Nanobody edits against a Bacillus tetratricopeptide repeat protein

The nanobody covers a mostly helical surface of a Bacillus tetratricopeptide repeat protein, where aromatic and aliphatic side chains lie among charged ones.

Target sequence: MKDEYMTPITYYIRAERQFPGISVSIEKAEFQFKMAEVYYHMKMTIVSMYFAERAYNIYKKYELYSVRLIQCHFVIAGNYDDLENHEKALPHLNQALRGA

Starting nanobody: EVQLQASGGGFVQPGGSLRLSCAASGAISSESVMGWFRQAPGKEREFVSAIRSGRGVTHYYADSVKGRFTISRDNSKNTVYLQMNSLRAEDTATYYCAWLNSGEGFNLRRYWGQGTQVTVSS

Predicted complex (target, then binder):
């Protein structure tokens, strides 16, 4: 069974119709997630985790983009692994495998 | 498209051992997670163990199985193993493997195998 997801632009359009002004917050979250990704690949784990957690909090607040929540969990788990904190990584890895 | 084949379940007495296998066919990304979940009748599916590969290799275990179960991966066969020792009645469940591939931009694809039954008589 494959997971379903929606593109960011689709969420943007639907969210704005239901919650006017929400699109600015989603744009901020998309930027923060992109920064989390960039710093993850640069092995700048603390900075990557900072951005991933902030993006996660925005996506979670609006509950409209479950794929991004899963992706944030995956990134956060990887950053905790780099810090050799597998206990903190595990809940995030579990969420990524199970789904948000 | 990844397809997963789980095997190795069976009937075993308490204190016995079993080894589960999850073989993957298809395209495998450089960063991936393979995990095992289990579900007993009437209970929610619960996490058992996982192995993350990519920037390094990390092994994960639920508290209930630490010290008894060991997860490993054979990259040449694209197969993940779960060695289950000191089995208890509480370990009785259908075991499911899951594989999470990370594509470009962390575009994650998750796949589930069919379950394999583990029964520990008490």
């Amino acid at each position: 069974m494959k997971d379903e997801y929606m593109t960011p632009i689709t969420y943007y359009i639907r969210a704005e119709r239901q919650f006017p002004g929400i699109s600015v917050s989603i744009e901020k979250a998309e930027f923060q997630f992109k920064m989390a990704e960039v710093y993850y690949h640069m092995k700048m784990t603390i900075v990557s985790m900072y951005f991933a957690e902030r993006a996660y909090n925005i996506y979670k607040k609006y509950e409209l983009y479950s794929v991004r929540l899963i992706q944030c969990h995956f990134v956060i788990a990887g950053n905790y692994d780099d810090l050799e904190n597998h206990e903190k990584a595990l809940p995030h890895l579990n969420q990524a495998l199970r789904g948000a | 498209e990844v397809q997963l084949q789980a095997s190795g379940g069976g009937f075993v007495q308490p204190g016995g051992s079993l080894r589960l296998s999850c073989a993957a066919s298809g395209a495998i990304s450089s960063e991936s997670v393979m995990g095992w979940f289990r579900q007993a009748p009437g209970k929610e599916r619960e996490f058992v163990s996982a192995i993350r590969s990519g920037r390094g290799v990390t092994h994960y275990y639920a508290d209930s199985v630490k010290g008894r179960f060991t997860i490993s991966r054979d990259n040449s066969k694209n197969t993940v193993y779960l060695q289950m020792n000191s089995l208890r009645a509480e370990d009785t469940a259908t075991y499911y493997c899951a594989w999470l591939n990370s594509g470009e931009g962390f575009n994650l694809r998750r796949y589930w195998g069919q379950g394999t039954q583990v029964t520990v008589s008490s």

Nothing here is tested at the bench: the structures and all effects on binding are computed. Numbering is sequential along each chain, not by an antibody scheme. Edits are always in the nanobody, and each variant is compared with the parent, the best design so far.

1. What does R55E+S102I do to the starting design? It is expected to reduce affinity. In CDR2, R55 forms a salt bridge with target D82 and a hydrogen bond to the backbone of target Y40. Glutamate gives up both for a salt bridge with target K43, probably a poor trade. In CDR3, I102 keeps serine's contact with target F74, but the binder's L100 and L108 lose theirs.

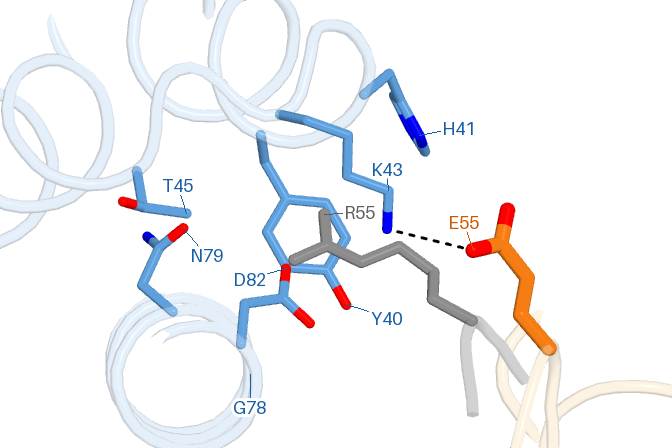
R55E near target Y40, K43 and D82, with the old side chain gray, the new one orange and target residues blue. Throughout, dashed lines are the polar contacts of just the one model drawn; the text counts only contacts that most of the models share.

2. How does R52K+G105E+L108Q fare? Lower affinity is expected. The parent's R52 hydrogen-bonds to target Y40 and the backbone of F74, L108 lies against target I70, Q71 and F74, and G105 only grazes the surface. The variant has no reliable modelled placement, though making the nonpolar contact at 108 polar is a plausible cost.

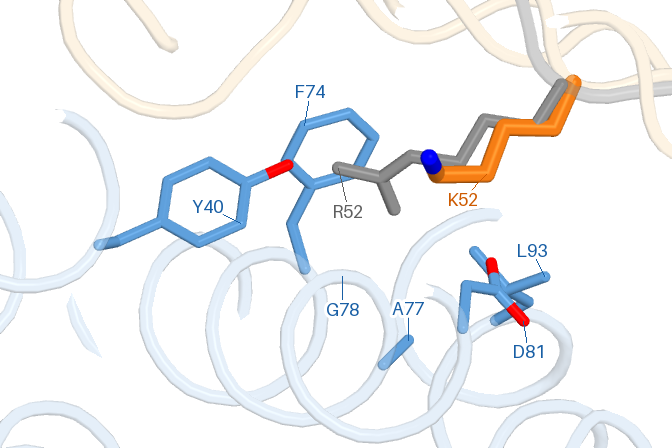
R52K beside target Y40, F74 and D81.

3. What follows from A98D+N107Y, both in CDR3? The pair is expected to reduce affinity sharply, and its docking is uncertain. The binder's A98 only brushes target L97, and N107 target Q71, so lost contacts explain little. A charge beside leucine may be unwelcome.

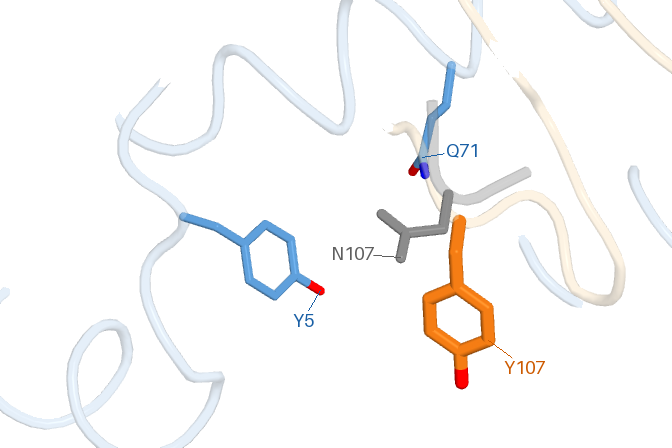
N107Y with target Y5 and Q71.

4. What about F106Y+R109A? Affinity is expected to fall. The parent's F106 nestles among target F33, E37, Y40, F74 and V75, and its backbone hydrogen-bonds to Q71. Tyrosine makes only glancing contacts, suggesting that the added hydroxyl fits poorly. Neither side chain at 109 holds the target steadily.

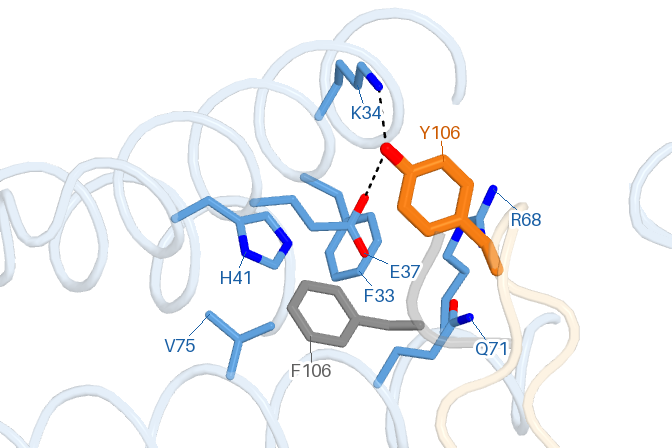
F106Y among target F33, E37, Q71 and V75.

5. Where does E31K+L100H+L108N leave the design? A large drop in affinity is expected, with no dependable pose. The parent's E31, in CDR1, hydrogen-bonds to target Y40, and both leucines press against target F74. Reversing that charge and making the leucines polar could each be costly.

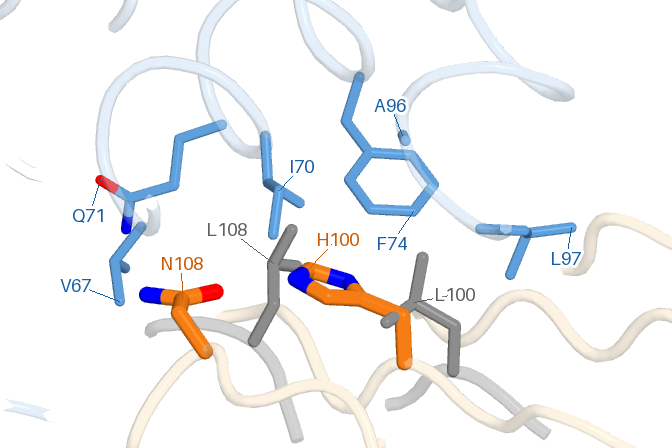
L100H and L108N near target I70, F74 and A96.

6. How does V33S+R52L+R55K compare? It is expected to reduce affinity, and the model cannot place it with confidence. Serine offers less nonpolar surface than V33 presents to target L93 and L97. Leucine cannot make R52's side-chain hydrogen bonds, and lysine keeps R55's charge but changes its geometry. The effects cannot be separated.

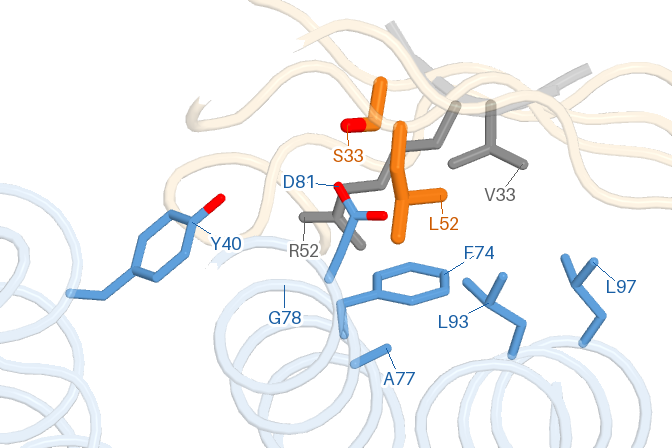
R52L and V33S with target Y40, F74, L93 and L97.

7. What is the effect of E31L+L108N? Expected affinity falls steeply, again without a settled pose. Leucine at 31 cannot hydrogen-bond to target Y40, and asparagine at 108 is a polar substitute beside target I70 and F74. Variant 5 changes both positions too, so neither is singled out.

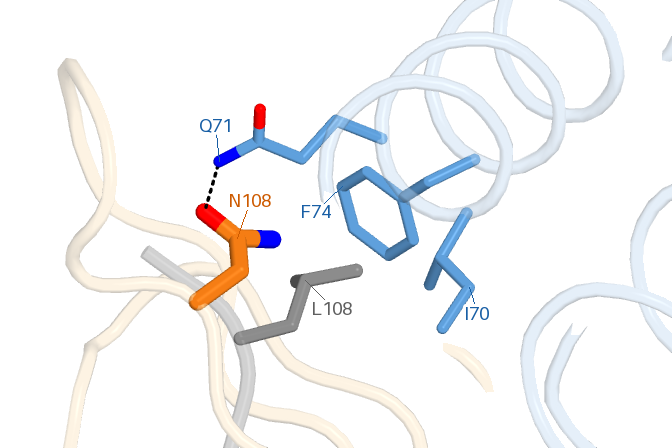
L108N facing target I70, Q71 and F74.

8. What happens with R110E+Y111M, at the end of CDR3? These edits are expected to reduce affinity greatly, leaving the binding mode unclear. The parent's R110 rests along target L97, R98 and G99, while Y111 has no steady contact. A carboxylate may suit the leucine and nearby backbone carbonyls poorly.

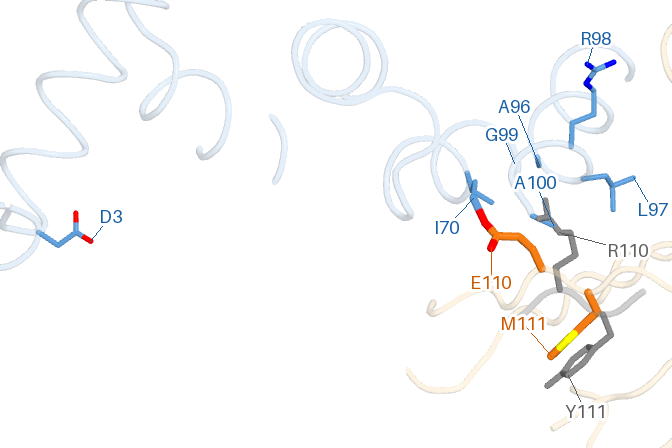
R110E and Y111M near target L97, R98 and G99.

9. What does T58G+N107R+R110T bring? It is expected to enhance affinity and becomes the parent. T110 stays against target L97, hydrogen-bonds to its backbone and reaches target A100, so a short hydroxyl side chain seems to suit this spot. G58 gives up threonine's packing with target D81 and H86, and position 107 still only skims Q71. No one edit can be credited.

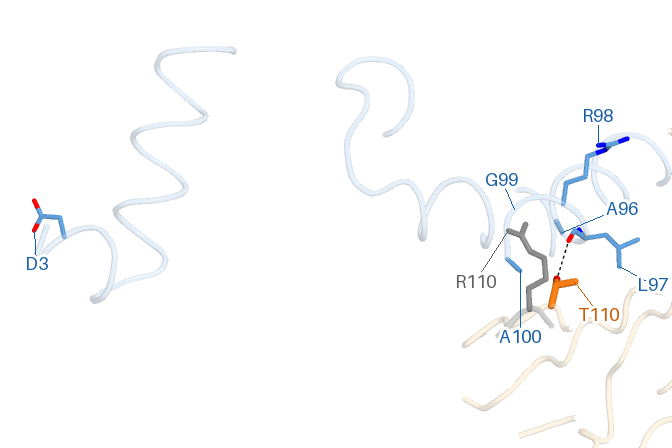
R110T beside target L97, R98 and A100.

10. How does the new parent respond to V33D+G35Y+R109E? Much lower affinity is expected, and no trustworthy pose emerges. Aspartate replaces a valine lying against target L93 and L97, while tyrosine adds bulk where G35 just reaches L97. Buried charge and crowding are both plausible causes. The parent's R109 makes only faint contact.

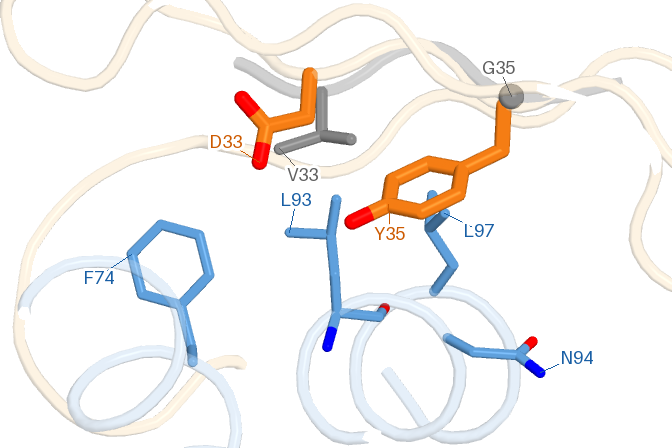
V33D and G35Y near target L93 and L97, with the variant laid onto the parent's pose.

11. And V33S+L108F? The pair is expected to reduce affinity substantially, with the complex left uncertain. Serine would thin the contact with target L93 and L97, as in variant 6. Phenylalanine remains nonpolar but may be too large for leucine's place beside target I70, Q71 and F74.

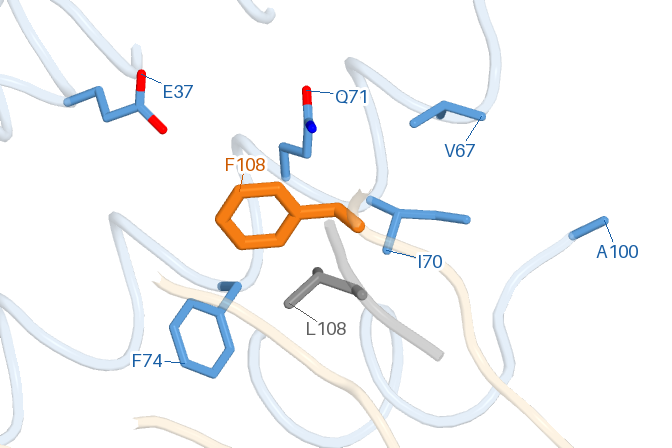
L108F with target I70, Q71 and F74.

12. What comes of F106L+L108M+T110E? The expected result is a large loss of affinity, without a reliable pose. Leucine shrinks the side chain beside target F33 and Y40, methionine reshapes the contact with target I70, and glutamate removes the threonine next to target L97. Glutamate at 110 also appears in variant 8, making it a suspect.

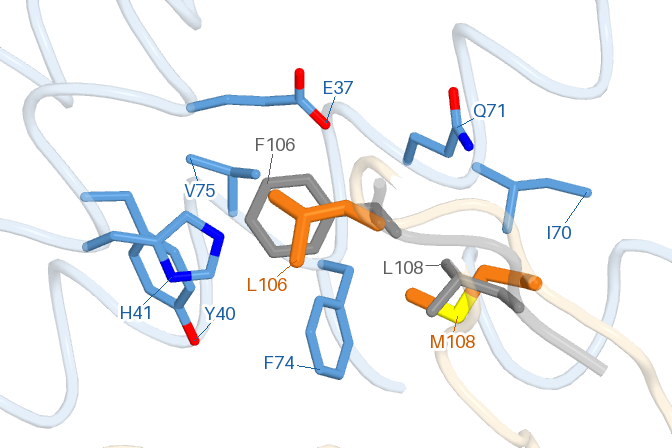
F106L and L108M among target Y40, I70, F74 and V75.

13. How does S32N+M34G+S102A perform? It is expected to enhance affinity, and all three edits are carried forward. Positions 32 and 34 in CDR1 have no steady target contact before or after. A102 touches target F74 as serine does, and the framework's F47 gains contact with target L97. These small shifts do not clearly explain the gain.

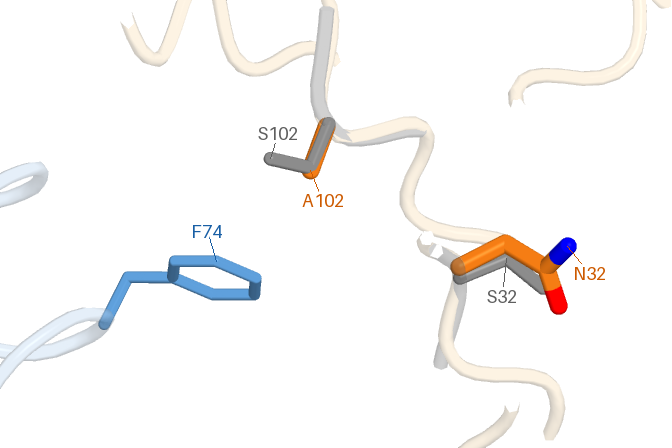
S102A and S32N, shown with target F74.

14. What does E104P+R109S+T110V do in CDR3? Affinity is expected to decline. Valine keeps threonine's packing with target L97 and A100 but loses the hydrogen bonds to their backbones, and the binder's V33 and F47 lose touch with L97. Positions 104 and 109 contribute little direct contact, so the missing hydroxyl is a likely factor.

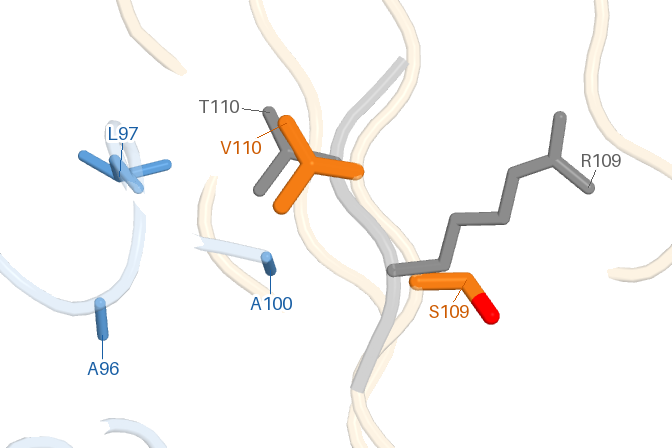
T110V and R109S near target A96, L97 and A100.

15. How does R52Q+L100R turn out? It is expected to reduce affinity markedly, and its placement is doubtful. In this parent R52 forms a salt bridge with target D81, which glutamine cannot. The likelier problem is arginine's charge where L100 sits among the nonpolar target residues F74, A96 and L97.

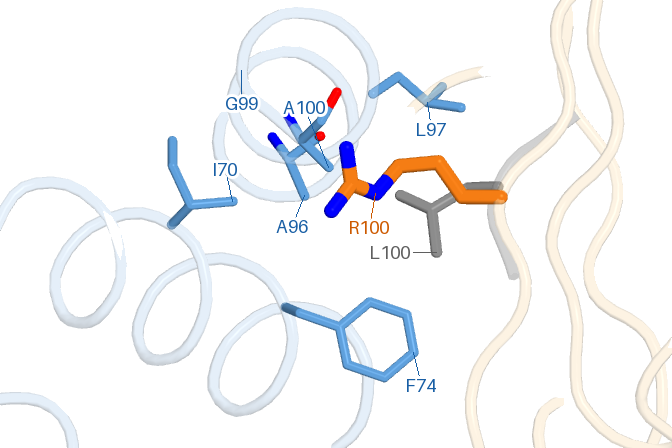
L100R near target F74, A96 and L97, with the variant laid onto the parent's pose.

16. What results from R52L+F106L? Enhanced affinity is expected, making this the parent. L52 trades the salt bridge for packing against target D81 and L93, and the backbones of the binder's V57 and G58 now hydrogen-bond to D81. L106 loses target H41 and V75 but keeps F33, E37, Y40, F74 and the backbone hydrogen bond to Q71. A closer CDR2 fit may explain the gain. These edits also occur in variants 6 and 12, where their companions may account for the predicted losses.

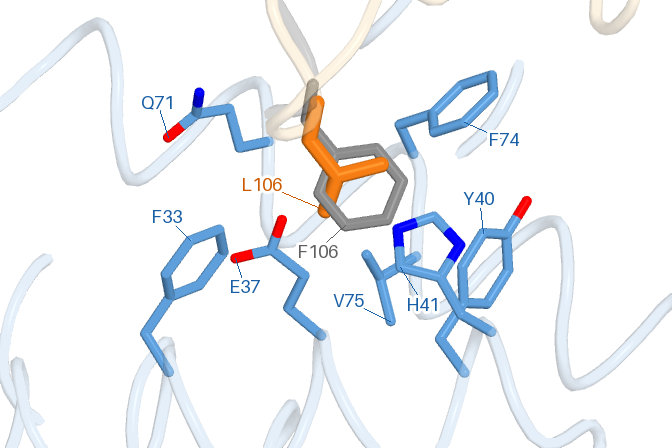
F106L among target F33, E37, Y40 and F74.

17. What does G58A+L108I change? It is expected to reduce affinity severely. A58 loses glycine's backbone hydrogen bond to target D81, and V57 loses its own. I108 leaves target I70 and F74, touching V67 and Q71, while the binder's E31 switches its hydrogen bond from target Y40 to H41. Small changes in shape appear to shift the whole fit.

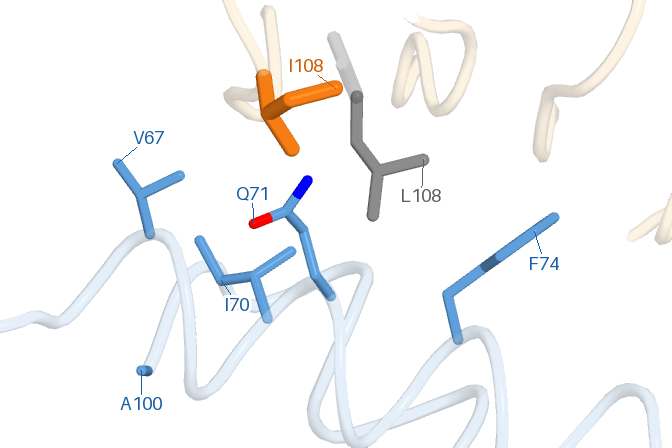
L108I with target V67, I70, Q71 and F74.

The best design is variant 16, carrying S32N+M34G+R52L+T58G+S102A+F106L+N107R+R110T. It has a confidently modelled interface and is expected to bind far more tightly than the start.

Final nanobody: EVQLQASGGGFVQPGGSLRLSCAASGAISSENVGGWFRQAPGKEREFVSAILSGRGVGHYYADSVKGRFTISRDNSKNTVYLQMNSLRAEDTATYYCAWLNAGEGLRLRTYWGQGTQVTVSS

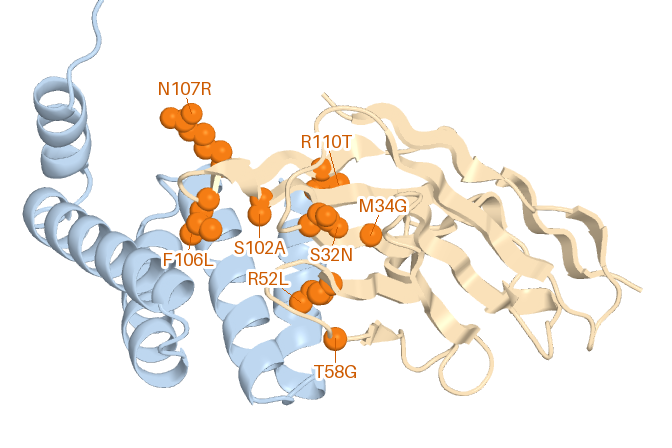
The final complex, with the target pale blue, the nanobody pale orange and side chains that differ from the start as orange spheres.

The predictions favor nonpolar cover for target F74, L93 and L97, supplied by the binder's V33, L52, L100, A102, L106 and L108, with framework F37 and F47 also meeting L97. Shape seems to matter: every variant replacing L108 fares worse, and position 106 accepts phenylalanine or leucine more readily than tyrosine.

Around that core, they favor specific polar partners: E31 for target Y40, R55 for target D82, Y60 and the backbone of V57 and G58 for target D81, and T110 for the backbone of target L97. They disfavor polar or charged side chains at binder positions 33, 100 and 108, glutamate at 55 or 110, and added bulk at 35. Because every variant combines edits, each preference remains an inference.